Biochemist: What are we starting from?

The target, a ricin B lectin domain-containing protein from Actinomycetes: MRSRIIAVVAAAAAATATLAQPAHAAPVVDGVYRFAALQDGKCLVWTKSHASIGSVGLGDCTENASTSANWQVHKRPDGTMEVSTPGSNPRTCLGVNSDHKVRVNDSCFDKYAQWTVSFGSAGPGSVVWADIEHTPADGSDSWGKVVDIPEVTGRVEVRRVPIEPHYWELQQVSQ

The 70-residue starting minibinder: DKELDKEIEKLLKFLKKKGFPPAEIKVGRDIAEAVKNKFADEKVIEIYGKIFGEYGEEVIDFLKEILKKR

Backbone model:
Amino acid sequence: MRSRIIAVVAAAAAATATLAQPAHAAPVVDGVYRFAALQDGKCLVWTKSHASIGSVGLGDCTENASTSANWQVHKRPDGTMEVSTPGSNPRTCLGVNSDHKVRVNDSCFDKYAQWTVSFGSAGPGSVVWADIEHTPADGSDSWGKVVDIPEVTGRVEVRRVPIEPHYWELQQVSQ
Amino acid sequence: DKELDKEIEKLLKFLKKKGFPPAEIKVGRDIAEAVKNKFADEKVIEIYGKIFGEYGEEVIDFLKEILKKR
Repeated sequence: MRSRIIAVVAAAAAATATLAQPAHAAPVVDGVYRFAALQDGKCLVWTKSHASIGSVGLGDCTENASTSANWQVHKRPDGTMEVSTPGSNPRTCLGVNSDHKVRVNDSCFDKYAQWTVSFGSAGPGSVVWADIEHTPADGSDSWGKVVDIPEVTGRVEVRRVPIEPHYWELQQVSQ
Repeated sequence: DKELDKEIEKLLKFLKKKGFPPAEIKVGRDIAEAVKNKFADEKVIEIYGKIFGEYGEEVIDFLKEILKKR
């Protein structure tokens, strides 16, 4: 007489995470993401009016008539990433100026719009974190990582040795 | 400061013992160095605990010890 033991595997739903759990920090795959500041949960947003001052800041983690928290990340053949504004006309990209301030740029091809977006996770139940580093493909000096600045000016900057929070919660945009 | 560096190494040993990936151990080191160098305060410590999942409270406790001794 042969007994069969049925192993019941209880799957606890790790509800919404679609990202792979990397063993080390890894470049994000192409996709649309939101970057939520760990400090207060506000997202990196771009303004749809494209005003030169305040074109990138912190705001609601959504899309509305004024702003969007949606960023399209695409890895280029040179190994750097462009971080663009999905649905904008014209298409613009996250960029940094010589004053180290973050804004959207008309050009997605020059060194001022070249990034490495990396992510990691400590495992199920932890946040998926990201950092956003300026990484010129031509080997010129990086200006550092995107940091969350207090909202006095509504500006986001890059800093080489950041004293401000530079780790973001990575949120994949649900379809 | 050698005393603060020893406190940082205690945190890193804890993270290694719990099997954290090298990237999260580096995050822990970065935050601990920021605390040691007076670039981060208690608010920042509590925010960054989220990265460490179920061990966030223990990491916060290690970082608060560094904060206390700096």

Structural biologist: The structures are modeled, so every effect on binding is a prediction, not a measurement. The binder's helix 2 lies across target W129 and Y167, while helix 3 rests against target L38, Q39 and V127.

Biochemist: Binder D30 hydrogen-bonds to target Y167, and binder Y48 packs against target L38, P165 and Y167. Is the predicted effect of D30M+Y48I positive, negative or null?

Structural biologist: Strongly negative. No reliable binding arrangement emerges. Losing both a hydrogen bond and an aromatic ring probably leaves target Y167 unsupported, though I can't apportion the blame.

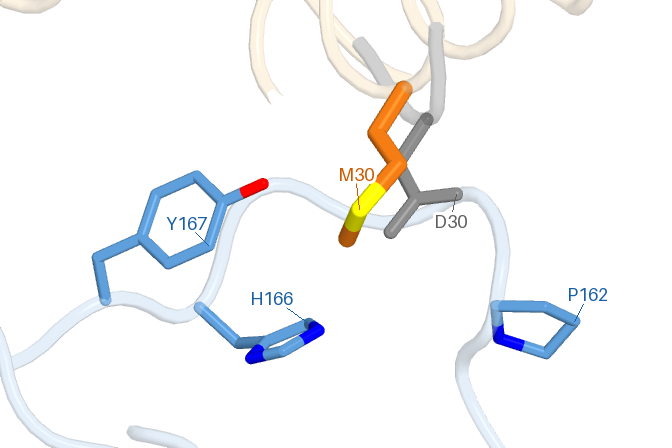
D30M near target H166 and Y167, with the old side chain gray, the new one orange and target residues blue. Only one of the repeated predictions is pictured each time, with dashes for its possible hydrogen bonds; the text counts only contacts that most of the models share.

Biochemist: Binder I47, in helix 3, touches target L38 and Q39. Which way, if any, would I47R move predicted binding?

Structural biologist: Sharply upward, making this the running best. Arginine keeps target L38 and reaches D40. Its long stem can cover the leucine, while its positive tip plausibly suits the acidic neighbor.

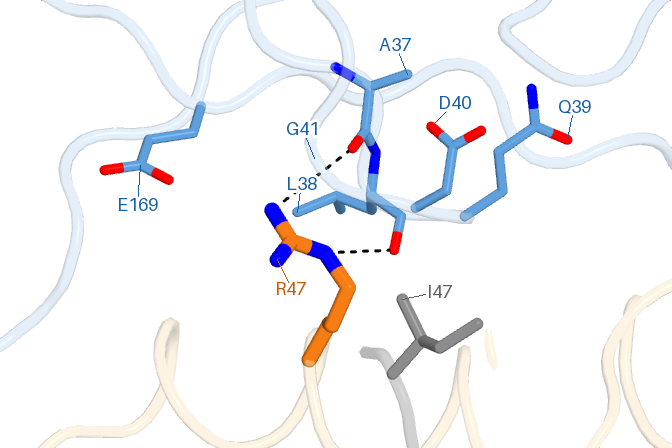
I47R beside target L38, Q39 and D40.

Biochemist: Binder F20, in a loop, leans on target A122. Does F20L improve modeled binding?

Structural biologist: Yes, and it carries forward. Leucine only grazes target A122, so the contacts don't explain the gain.

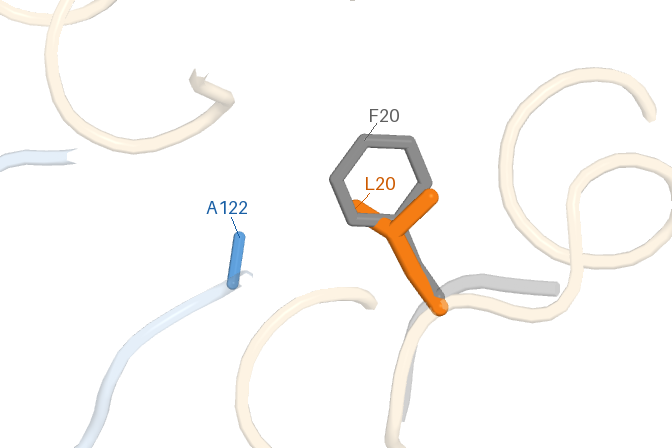
F20L beside target A122.

Biochemist: Neighboring binder P21 just brushes target A23. Is P21I expected to weaken or strengthen the grip?

Structural biologist: Weaken it. Isoleucine finds no lasting partner, and binder E24 loses its hydrogen bonds to target W129 and the S121 backbone. Proline's rigidity may help position the start of helix 2.

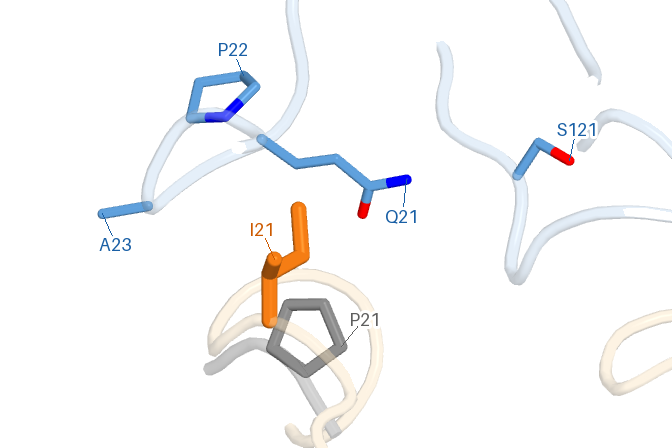
P21I near target A23 and S121.

Biochemist: Besides those bonds, E24 packs against target S121, A122 and W129. Binder R47 touches target L38 and D40 and bonds to the L38 backbone. What direction is predicted for E24I+R47E?

Structural biologist: Steeply downward, with no dependable placement on the target. Isoleucine's side chain cannot hydrogen-bond, and glutamate would bring negative charge toward target D40. Either could be responsible.

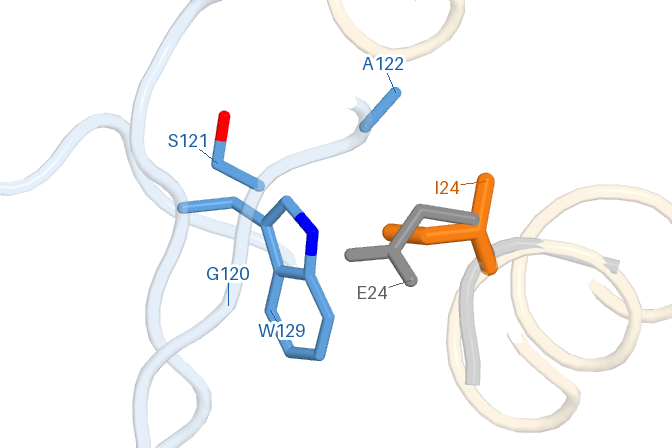
E24I near target S121, A122 and W129.

Biochemist: In helix 3, binder G49 has no lasting target contact, and I51 touches target W129. Is the computed effect of G49A+I51A positive, negative or null?

Structural biologist: Positive, so both join the running best. A49 still has no partner, but A51's backbone hydrogen-bonds to target S126. Binder L20, R47 and Y48 gain packing on target A122, Q39 and P165, respectively. Less bulk might let the helix settle, and alanine favors helices more than glycine does, but this variant can't separate those effects.

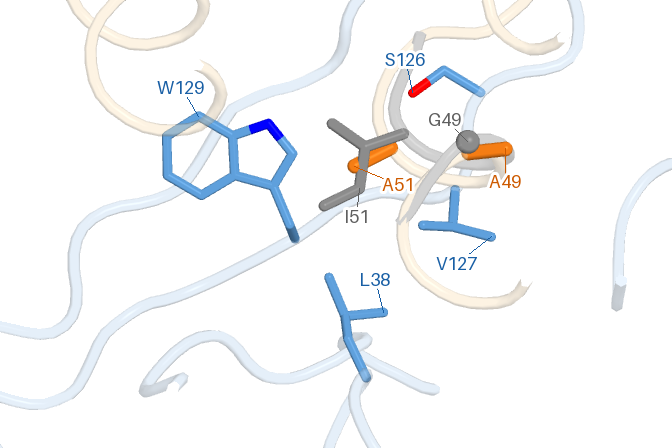
G49A+I51A, with target L38, S126, V127 and W129.

Biochemist: Binder F52, also in helix 3, only skims target A122 and S126. Where would F52L take predicted binding?

Structural biologist: Far downward. Leucine makes no persistent target contact. Binder I31 and R47 pick up contacts around target L38 to G41, while binder A23 and E24 lose target W129. The ring may support the binder's own packing, and thus how it docks.

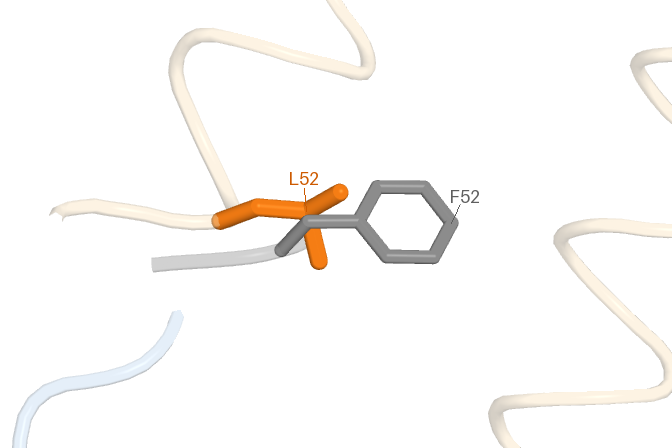
F52L, with the old binder overlaid on the new pose.

Biochemist: Binder A51 has that backbone bond to target S126. Is reverting it, A51I, a predicted improvement?

Structural biologist: No, a regression. Isoleucine regains target W129 but loses the S126 bond, and binder Y48 loses its bond to the target Y167 backbone. Since binder A49 remains, this isolates a benefit of alanine at 51, probably from a closer fit.

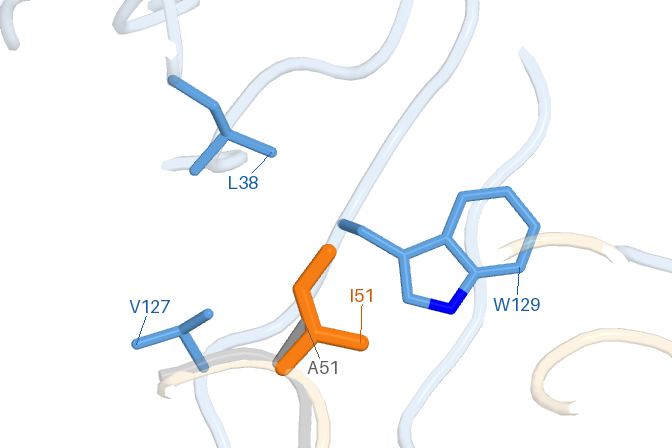
A51I near target L38, V127 and W129, with the old binder overlaid on the new pose.

Biochemist: Binder V27, in helix 2, contacts target W129 and Y167. Should V27A loosen or tighten the modeled grip?

Structural biologist: Loosen it greatly, leaving no convincing docked arrangement. Alanine is probably too short to bridge the two aromatic rings.

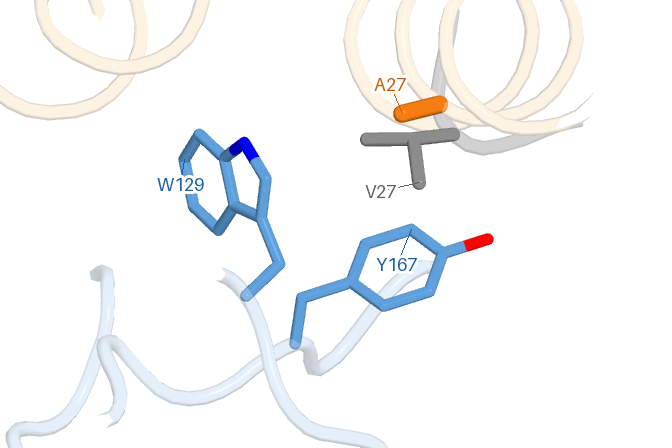
V27A with target W129 and Y167.

Biochemist: Binder F52 lightly touches target A122 and S126, and loop residue E54 shares a backbone hydrogen bond with target P124. Give me the predicted direction for F52Y+E54M.

Structural biologist: Well downward. Neither new residue holds a target contact, and binder A23 and E24 again lose interactions with target W129. The resemblance to F52L suggests tyrosine's hydroxyl disturbs the packing, though E54M may contribute.

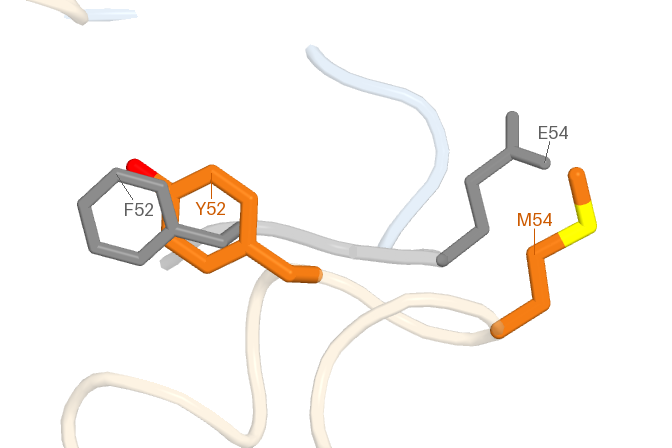
F52Y+E54M, with the old binder overlaid on the new pose.

Biochemist: And F52I alone, replacing that same lightly touching ring: a positive, negative or null prediction?

Structural biologist: Markedly negative. Isoleucine has no steady target partner. Binder A51 now meets target V127 and W129, while binder E24 loses its W129 bond. Hydrophobicity alone seems insufficient; phenylalanine's shape apparently matters.

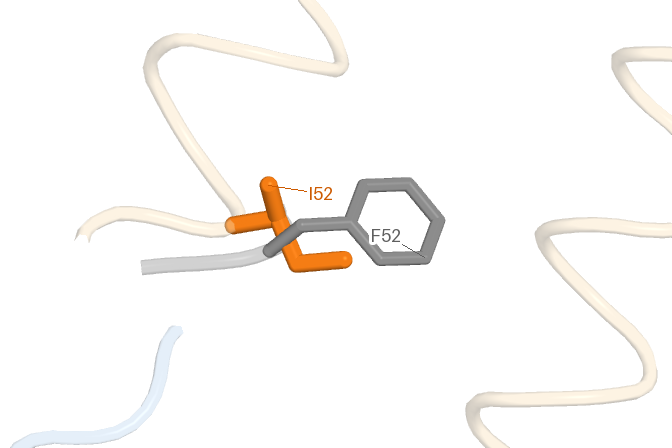
F52I, with the old binder overlaid on the new pose.

Biochemist: Binder E24 bonds to target W129 and touches S121 and A122, while binder V27 spans target W129 and Y167. Which way would E24T+V27A shift computed binding?

Structural biologist: A long way down. Threonine bonds to the target S121 backbone and touches A122, and alanine keeps Y167, but neither reaches W129. V27A already fares badly alone, so threonine's share is unclear.

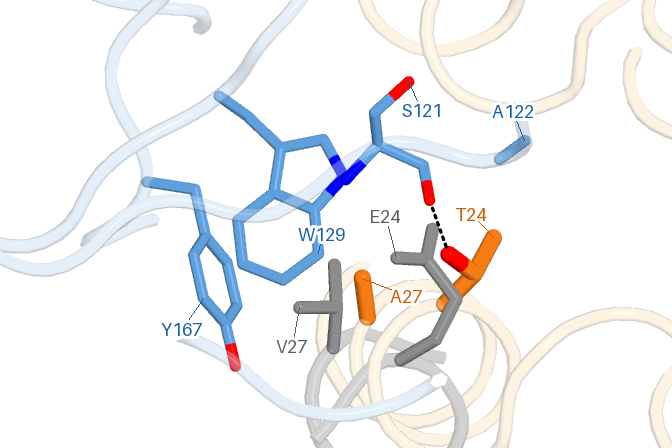
E24T+V27A near target S121, A122, W129 and Y167.

Biochemist: The backbones of binder A51 and E54 bond to target S126 and P124, respectively. Does A51L+E54K improve predicted binding?

Structural biologist: No, it falls. Leucine touches target L38, V127 and W129, yet both bonds vanish, lysine finds no partner, and binder Y48 loses target Y167. Bulk at 51 may prop the interface open, although the lysine's effect isn't isolated.

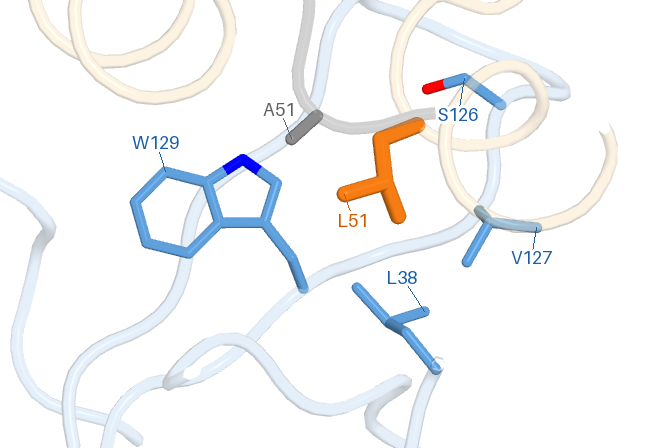
A51L beside target L38, S126, V127 and W129.

Biochemist: Would A51S, at that same contact with target S126, weaken or strengthen the expected grip?

Structural biologist: Weaken it substantially. Serine's backbone bonds to target A122 instead, and binder Y48 loses target P165 and its bond to Y167. Smallness is apparently not enough; a hydroxyl may sit poorly in these largely nonpolar surroundings.

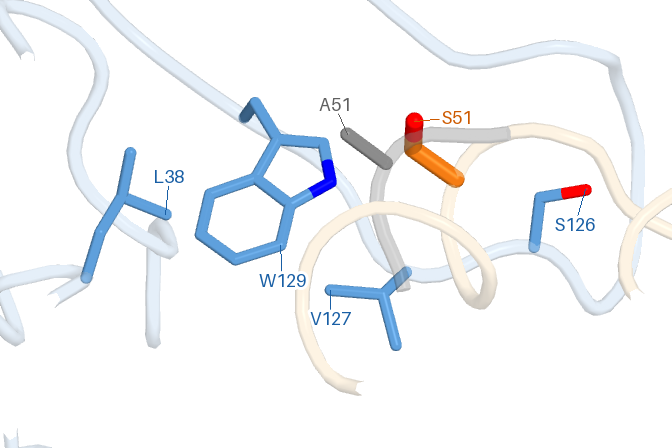
A51S near target L38, S126, V127 and W129.

Biochemist: Binder G53, in the loop after helix 3, grazes target A122, P124, G125 and S126. What direction is predicted for G53A?

Structural biologist: Sharply downward. Alanine presses on target S126, and the bonds from binder A51 to target S126 and binder Y48 to target Y167 disappear. Even a methyl may crowd this spot, or the turn may need glycine's flexibility.

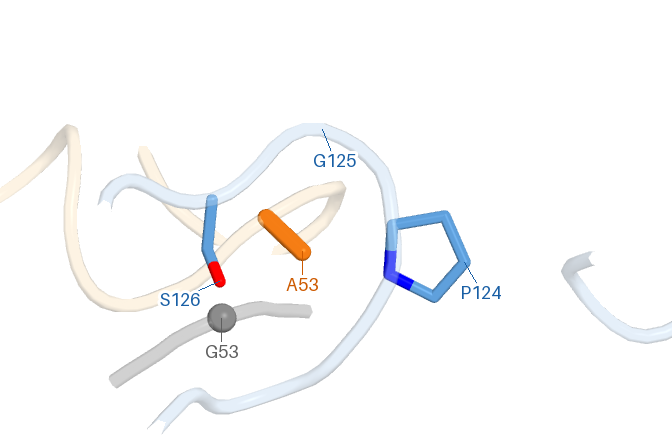
G53A beside target P124, G125 and S126.

Biochemist: Which design comes out best overall?

Structural biologist: The one carrying F20L+I47R+G49A+I51A, predicted to bind far better than the start, with a confidently modeled interface.

Its sequence: DKELDKEIEKLLKFLKKKGLPPAEIKVGRDIAEAVKNKFADEKVIERYAKAFGEYGEEVIDFLKEILKKR

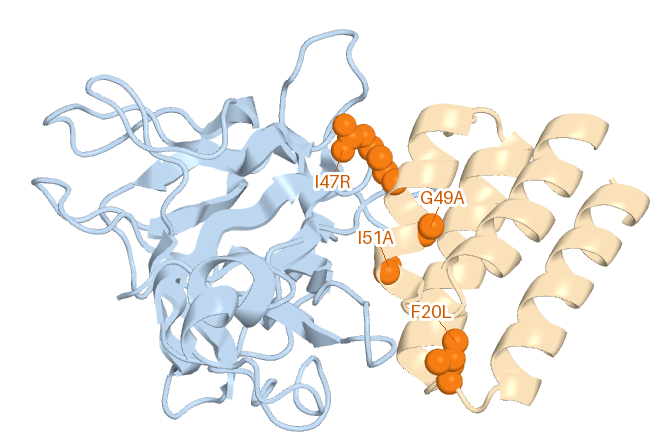
The final complex, with the target pale blue, the binder pale orange and side chains that differ from the start as orange spheres.

Biochemist: So what does this target want from a binder?

Structural biologist: The predictions favor good coverage of target W129 and Y167. On the binder, that means valine at 27 bridging them, apparently helped by hydrogen bonds from E24 and D30 and by Y48's ring, although those three were changed only in combinations. They also favor arginine at 47 beside target L38 and D40, a small nonpolar alanine at 51, and leucine over phenylalanine at 20.

Binder P21, F52 and G53 seem to position the interface despite touching little, so they are best kept. The models argue against shortening 27, adding bulk or a hydroxyl at 51, and, less certainly, placing an acid at 47.